The starting design is a 117-residue nanobody that lies across a helix and the neighbouring strands of ribosome-binding factor A from Blattabacterium. All structures and binding effects here are computed by a model, not measured.

Target: MDSIKNKKISSIFYTEIAEILHQEFNNENREGFLITLTKVCINPDMTFIKGYISIYPFIKENIFKKIRSKSGFYRKLLSKKLRYRVKKIPKLDFRLENSFSRKHLIE

Starting design: QLQLVESGGGLVQAGGSLRLSCTASGSGKLMGWFRQGPGKEREFVAVIIVSNGNTYYVDSVKGRFTISRDNAKNTLYLQMNSLKSEDTAVYYCAANSNYNQYNMDYWGKGTRVTVSS

Modelled complex:
């Protein structure tokens, strides 16, 4: 029962965080890199959410640092978008998805 | 459910050109082309963001391949120029309702491209 609700809540956050990152980084980017939110992980009490990021074709440390430095701003945007859909907006942070470097070669 | 049908594959000489088409029953947020060469893993070729038209390519095809989309026809294209033998593969059209190129939701059955030397 709780796992179904957790999956639905995770899907809501995934969708909205992915859209925020898309609007921030993919709209005006002509340098040939793509920011992808690969998954989100929310702790059970909804105090933290971690977004996992892939940067194609190469990891760009300055872009990843910018994403992390703006996590508070992204949380504020999430609050505006989700104020009628969820009771609580977790503190947001990001990690690099290292496993996708191998999956890029496999895919 | 989004259905994707590729066409336009065939045999072509190295240095030649070929245009692939993919007719879609609707639209995703991300659409793209992937390929699988003989004995190889499937690899990313190109993707397009439907809402703004931004495109991304694997390095080995930059400058030679062009992904484009006709919104009115729900048709995705891959123009392939200056073809090389290593471009020989089954080419797949793919789409999803998110921006995750590593986990595409919908796939076509593929169209075969053979580049002879």
């Amino acid at each position: 029962m709780d796992s179904i609700k957790n999956k639905k809540i995770s899907s809501i956050f995934y969708t909205e965080i992915a859209e925020i990152l898309h609007q921030e980084f993919n709209n005006e980017n002509r340098e040939g890199f793509l920011i992808t939110l690969t998954k989100v992980c929310i702790n059970p009490d909804m105090t933290f959410i971690k977004g996992y990021i892939s940067i194609y074709p190469f990891i760009k440390e300055n872009i990843f640092k910018k994403i992390r430095s703006k996590s508070g701003f992204y949380r504020k945007l999430l609050s505006k978008k989700l104020r009628y859909r969820v009771k609580k907006i977790p503190k947001l942070d990001f990690r690099l998805e290292n496993s996708f470097s191998r999956k890029h070669l496999i895919e | 459910q989004l259905q994707l049908v590729e066409s336009g594959g065939g045999l072509v000489q190295a240095g030649g050109s070929l245009r692939l088409s993919c007719t879609a029953s609707g639209s995703g947020k991300l659409m793209g082309w992937f390929r699988q060469g003989p004995g190889k893993e499937r690899e990313f070729v190109a993707v397009i963001i439907v809402s703004n038209g931004n495109t991304y390519y694997v390095d080995s095809v930059k400058g030679r391949f062009t992904i484009s989309r006709d919104n009115a026809k729900n048709t995705l294209y891959l123009q392939m120029n200056s073809l090389k033998s290593e471009d020989t593969a089954v080419y797949y059209c793919a789409a999803n309702s998110n921006y995750n190129q590593y986990n595409m939701d919908y796939w076509g059955k593929g169209t075969r491209v053979t580049v002879s030397s």

Along the helix, binder Lys29 forms a salt bridge with target Glu19. Binder Tyr99 hydrogen-bonds to the same glutamate and joins Ile49 against target His22. On the strands, binder Asn100 rests on target Thr36, Gln101 on target Leu34, and Tyr102 on target Thr36, Thr38 and Ser54. This design is the first template, the running best on which each step is built and judged.

Step 1, Val47Phe, is predicted to be neutral. Valine only grazes target Leu34, whereas the larger ring packs against it. Despite this and new hydrogen bonds elsewhere, the change is not kept.

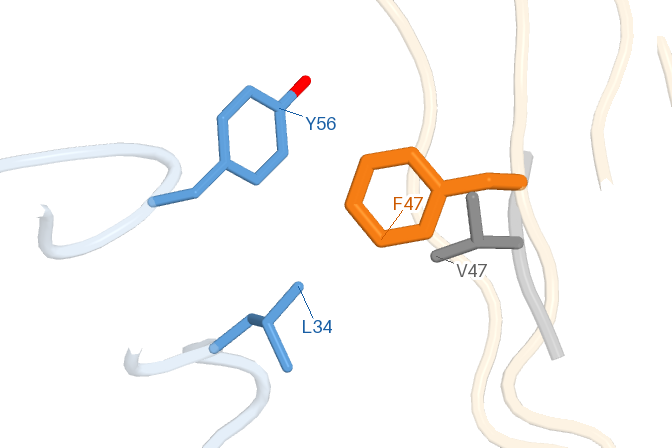
Val47Phe near target Leu34 and Tyr56, with the old side chain gray, the new one orange and target residues blue. Throughout, dashed lines are the polar contacts of just the one model drawn; some don't hold up in repeat predictions, and the text doesn't count them.

Step 2, Gln101Pro, ranks level with the template. Proline keeps the contact with target Leu34. Binder Asn98 gains target Tyr14 while Tyr102 leaves target Thr36 and Ser54, so gain and loss may cancel.

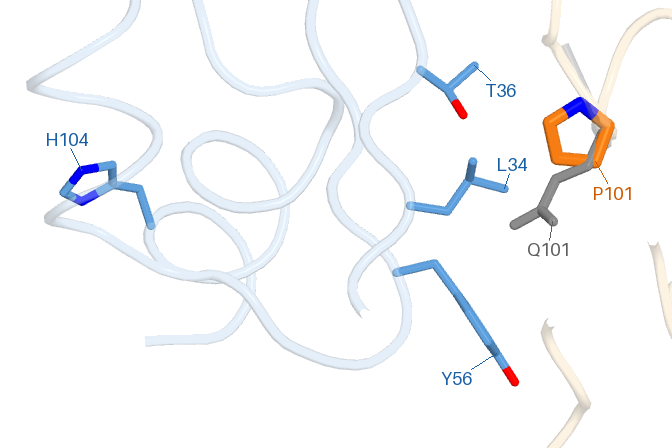
Gln101Pro beside target Leu34, Thr36 and Tyr56.

Step 3 pairs Leu30Met with Gln101Pro, and predicted binding stays about the same. Methionine reaches target Leu34, where leucine had no steady contact, and proline covers target Leu34 and Thr36. Binder Tyr102 again loses its hold on target Thr36 and Ser54.

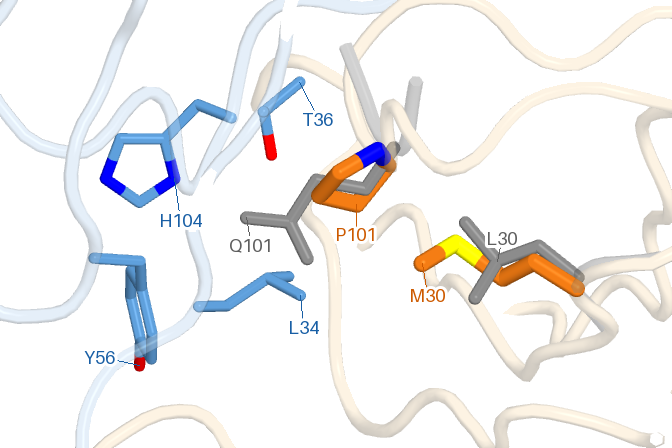
Leu30Met and Gln101Pro near target Leu34, Thr36 and Tyr56.

With Gln101Tyr in step 4, the modelled interaction gets weaker. Glutamine lay against target Leu34, but the variant cannot be placed reliably. An aromatic ring may be too bulky here.

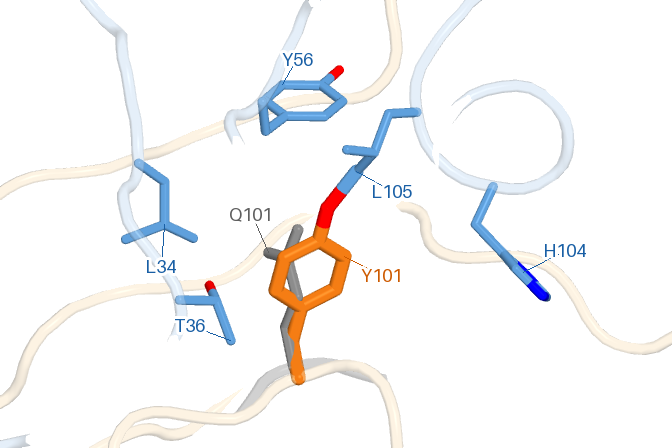
Gln101Tyr among target Leu34, Thr36, Tyr56 and Leu105.

Step 5, Tyr102Arg, ranks lower. It replaces a ring that lies on the strands and hydrogen-bonds to target Ser54 with a flexible, charged chain. The resulting pose is uncertain, so lost packing is only a plausible cause.

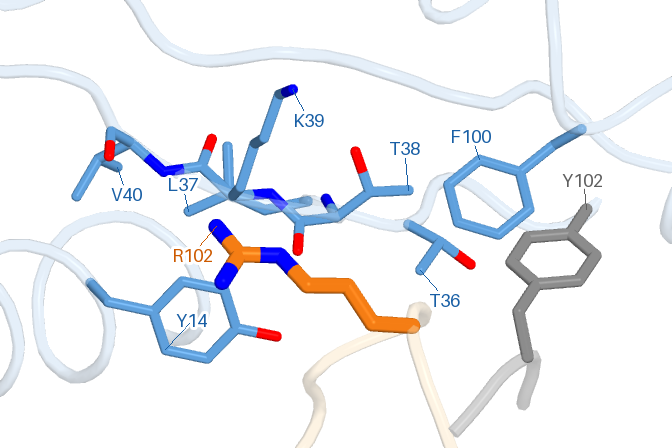
Tyr102Arg, laid onto the template's pose, near target Tyr14, Thr36 and Thr38.

Step 6, Asn100Gln, is predicted to bind worse. The amide that sat on target Thr36 now extends one carbon further, and no dependable pose emerges. The site may have little room for extra length.

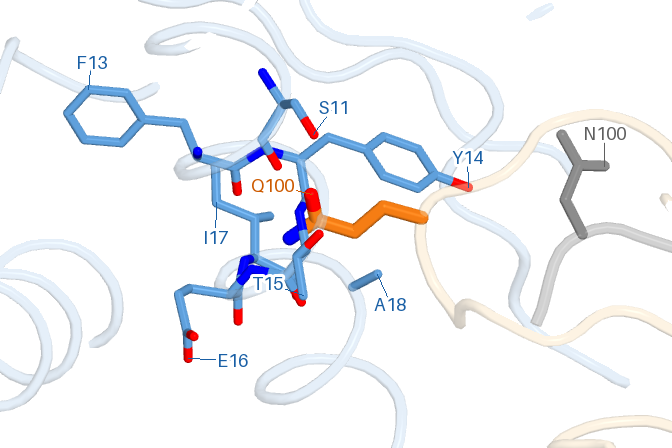
Asn100Gln, overlaid on the template's pose, near target Tyr14, Thr15 and Ala18.

In step 7, Ser51Phe and Asn100Asp together are predicted to be deleterious. One adds bulk where serine brushed target His22, and the other adds charge where asparagine met target Thr36. With the pose unresolved and neither tested alone, the cause stays open.

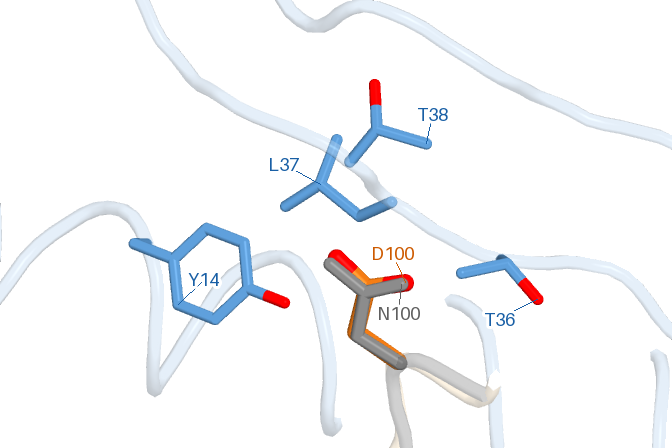
Asn100Asp, superimposed on the template's pose, near target Tyr14, Thr36 and Thr38.

Step 8, Tyr102Pro, ranks worse. Proline has neither the aromatic surface that covered target Thr36 and Thr38 nor a hydroxyl for target Ser54, and it constrains the backbone. Any of these could matter, but the model settles on no clear pose.

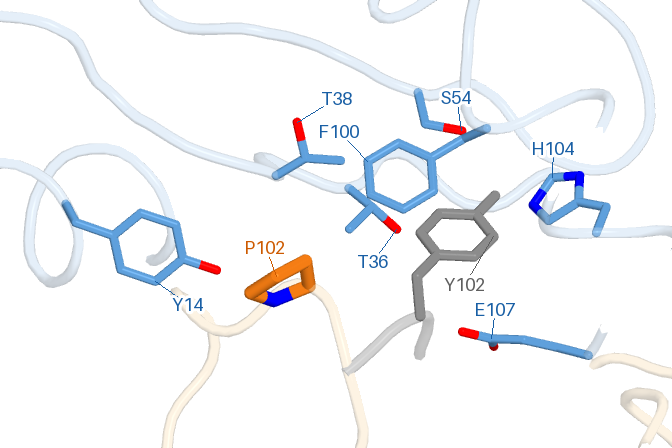
Tyr102Pro, laid onto the template's pose, near target Thr36, Thr38 and Ser54.

Step 9, Ser51Asp, is predicted to bind better. Serine hardly reached target His22, while aspartate hydrogen-bonds to it. A carboxylate is a good acceptor for a histidine NH, which probably explains part of the gain. Binder Asn52 and Asn100 also pick up hydrogen bonds to the target backbone, and Asn98 meets target Tyr14. This variant becomes the template.

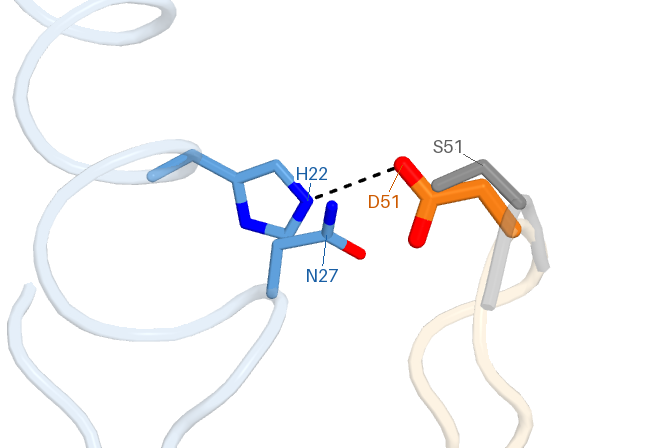
Ser51Asp beside target His22 and Asn27.

Step 10 combines Asn96Asp with Gln101Ile, and the modelled interaction gets much stronger. In the template, Gln101 only skims target Leu34, Thr36 and Tyr56. Isoleucine settles against that leucine and tyrosine, a hydrophobic pair suited to its branched, nonpolar side chain. Binder Asn100 trades its hydrogen bond to the target backbone for one to target Tyr14. Binder position 96 has no steady target contact before or after, so isoleucine is the more visible explanation, but the effects are not separated. Both changes enter the template.

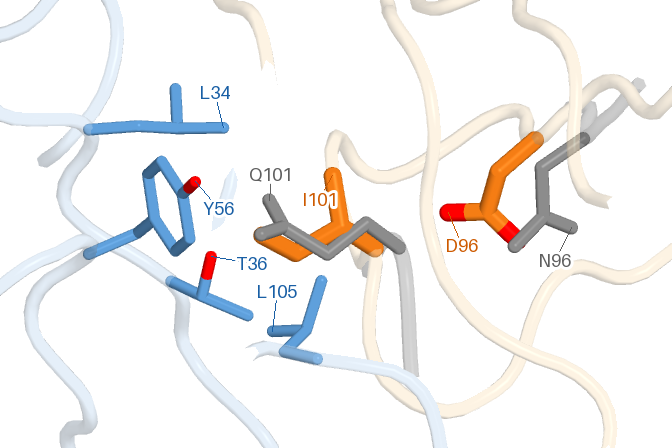
Asn96Asp and Gln101Ile, with target Leu34, Thr36 and Tyr56.

Step 11, Asp51Ser with Asn98His, ranks lower. Histidine keeps the contact with target Tyr14 and adds a hydrogen bond to target Thr15, while serine gives up the bond to target His22. Step 9 suggests that the reversion is costly, though the histidine's own effect is unknown.

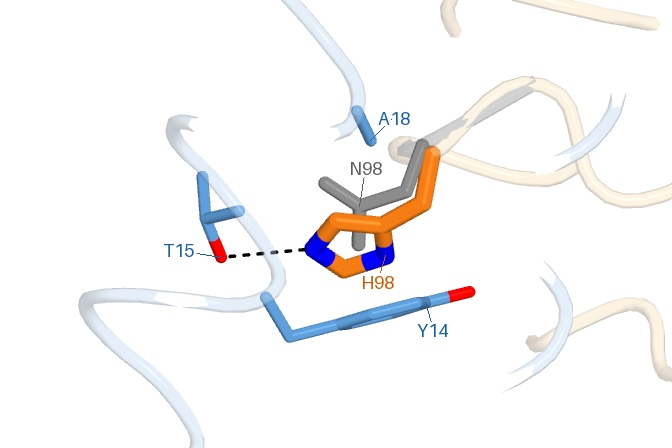
Asn98His beside target Tyr14, Thr15 and Ala18.

Tyr99Phe and Ile101Leu, in step 12, are predicted to be neutral together. Phenylalanine loses target Glu19 but retains the packing on target His22 and the backbone hydrogen bond to target Thr36. Leucine covers the same residues as isoleucine. The hydroxyl appears dispensable in this pairing, and the template stays.

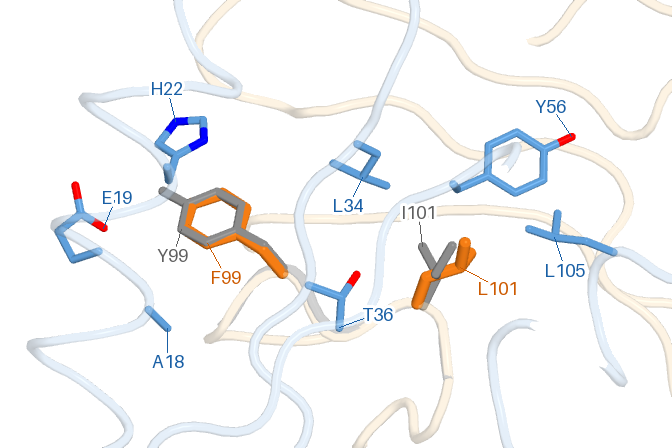
Tyr99Phe and Ile101Leu near target Glu19, His22, Leu34 and Tyr56.

Step 13, Tyr99Asp with Tyr102Phe, is predicted to bind far worse. No trustworthy pose is available to explain it. Aspartate removes the ring from target His22 and could repel target Glu19, while phenylalanine lacks a hydroxyl to offer target Ser54.

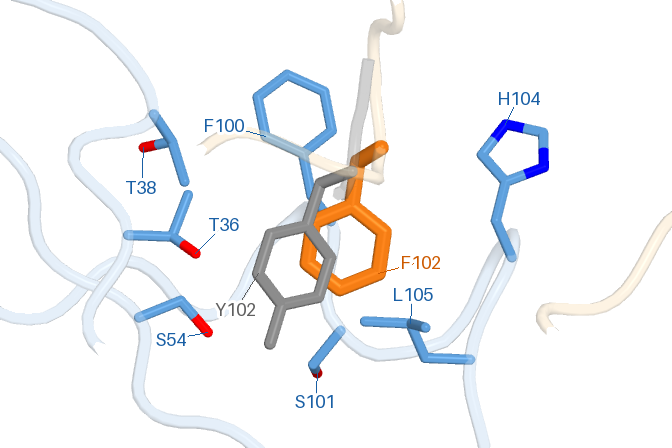
Tyr102Phe, overlaid on the template's pose, near target Thr36, Ser54 and Phe100.

Asp51Lys, step 14, weakens the modelled interaction. The hydrogen bond to target His22 disappears, and the long, positive side chain finds no lasting partner. This fits a preference for a short acceptor here.

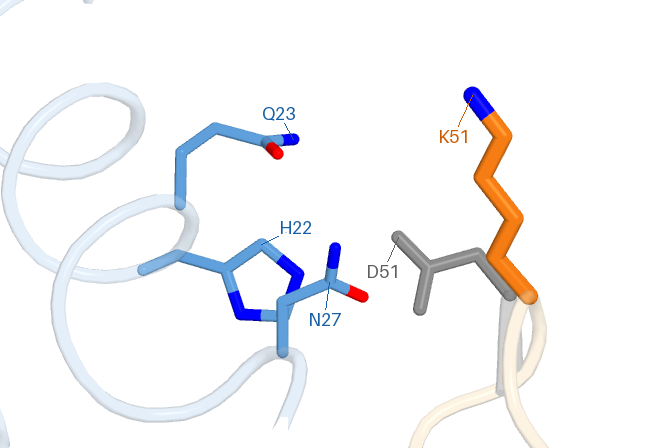
Asp51Lys near target His22, Gln23 and Asn27.

Step 15 brings Tyr99Leu together with Ile101Leu and ranks worse. Binder Leu99 still touches target His22 but not Glu19, and binder Ile49 shifts from that histidine to target Leu34. Step 12 differs only in having phenylalanine at 99, so an aromatic ring seems to serve better there than an aliphatic chain.

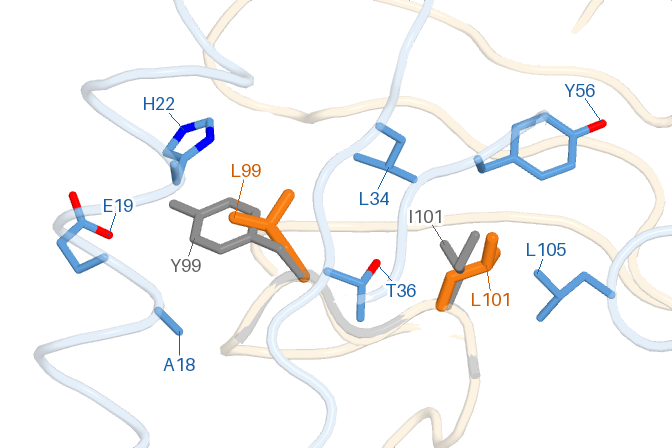
Tyr99Leu and Ile101Leu near target Glu19, His22, Leu34 and Tyr56.

In step 16, Tyr99Ala plus Tyr102Ala is predicted to be strongly deleterious. Binder Ala99 keeps only its backbone bond to target Thr36, and Ala102 touches only target Phe100, losing Thr36, Ser54 and Leu105. Binder Ile101 also slips off target Tyr56. Methyl groups apparently cannot fill the space the rings leave.

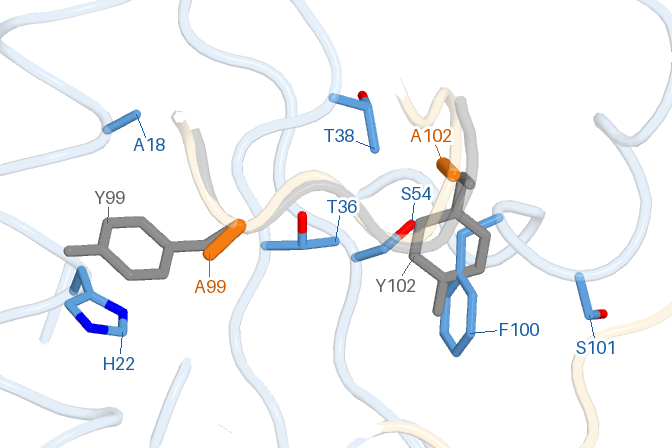
Tyr99Ala and Tyr102Ala with target His22, Thr36, Ser54 and Phe100.

Step 17, Asn100Arg, ranks far lower. Arginine stays on target Thr36 but loses the hydrogen bond to target Tyr14, and binder Tyr102 loses its packing on Thr36 and its bond to target Ser54. New contacts with target Asn29 do not compensate. As with glutamine, a longer side chain seems to fit poorly.

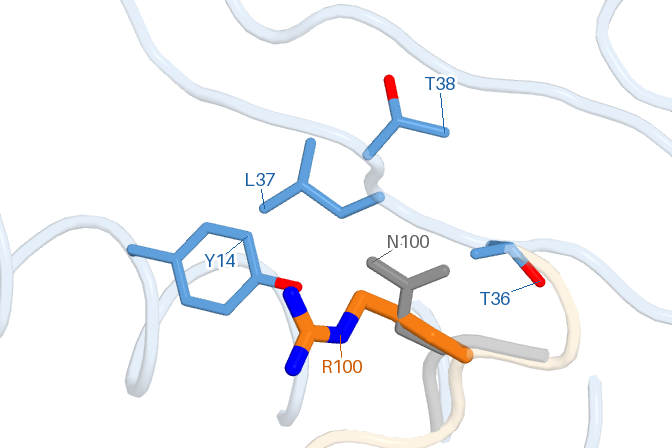
Asn100Arg beside target Tyr14, Thr36 and Thr38.

With Tyr99Val and Tyr102Arg in step 18, the modelled interaction gets much weaker. Valine holds target His22 but loses Glu19. Arginine still hydrogen-bonds to target Ser54, yet packs only against target Thr38, and binder Ile101 loses target Tyr56. Keeping that hydrogen bond seems insufficient once both rings are gone.

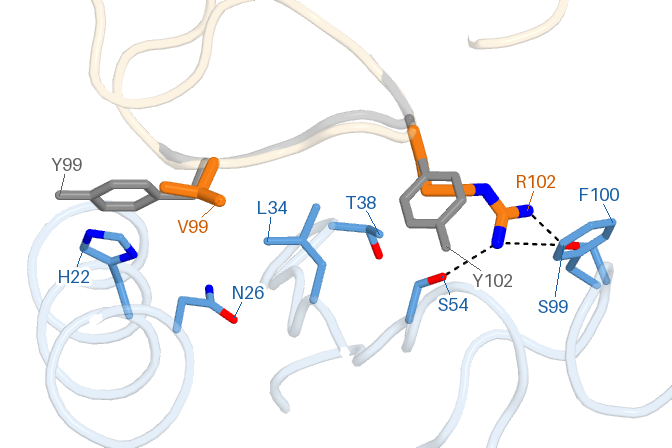
Tyr99Val and Tyr102Arg with target His22, Thr38, Ser54 and Phe100.

The best design is the template from step 10, carrying Ser51Asp, Asn96Asp and Gln101Ile. It is predicted to bind far better than the start, with moderate confidence in the modelled interface.

Final design: QLQLVESGGGLVQAGGSLRLSCTASGSGKLMGWFRQGPGKEREFVAVIIVDNGNTYYVDSVKGRFTISRDNAKNTLYLQMNSLKSEDTAVYYCAADSNYNIYNMDYWGKGTRVTVSS

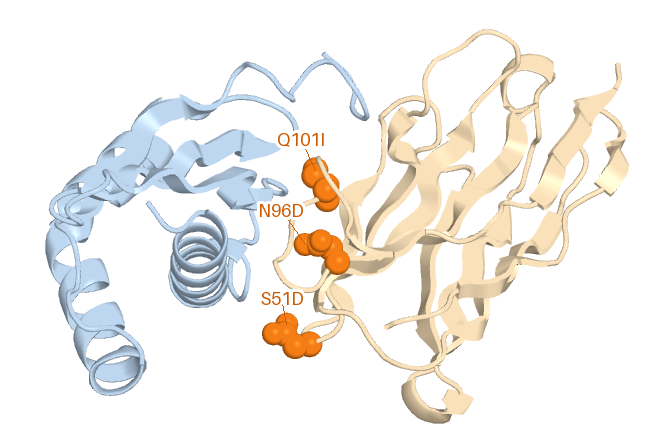
The final complex, with the target pale blue, the binder pale orange and the changed side chains as orange spheres.

Against this target, the predictions favor a binder whose residues 99 to 102 span the helix and strands. They favor an aromatic ring at 99 against target His22, asparagine at 100 by target Tyr14 and Thr36, and tyrosine at 102 by target Ser54 and Phe100. Position 101 appears to suit isoleucine or leucine on target Leu34 and Tyr56, though both are seen only alongside binder Asp96. Outside that loop, aspartate at 51 gives target His22 a hydrogen-bond partner.

The predictions disfavor lysine at binder position 51, longer side chains at 100, tyrosine at 101, and loss of the rings at 99 and 102. Extra packing on target Leu34 from binder positions 30 or 47 brings no clear predicted gain.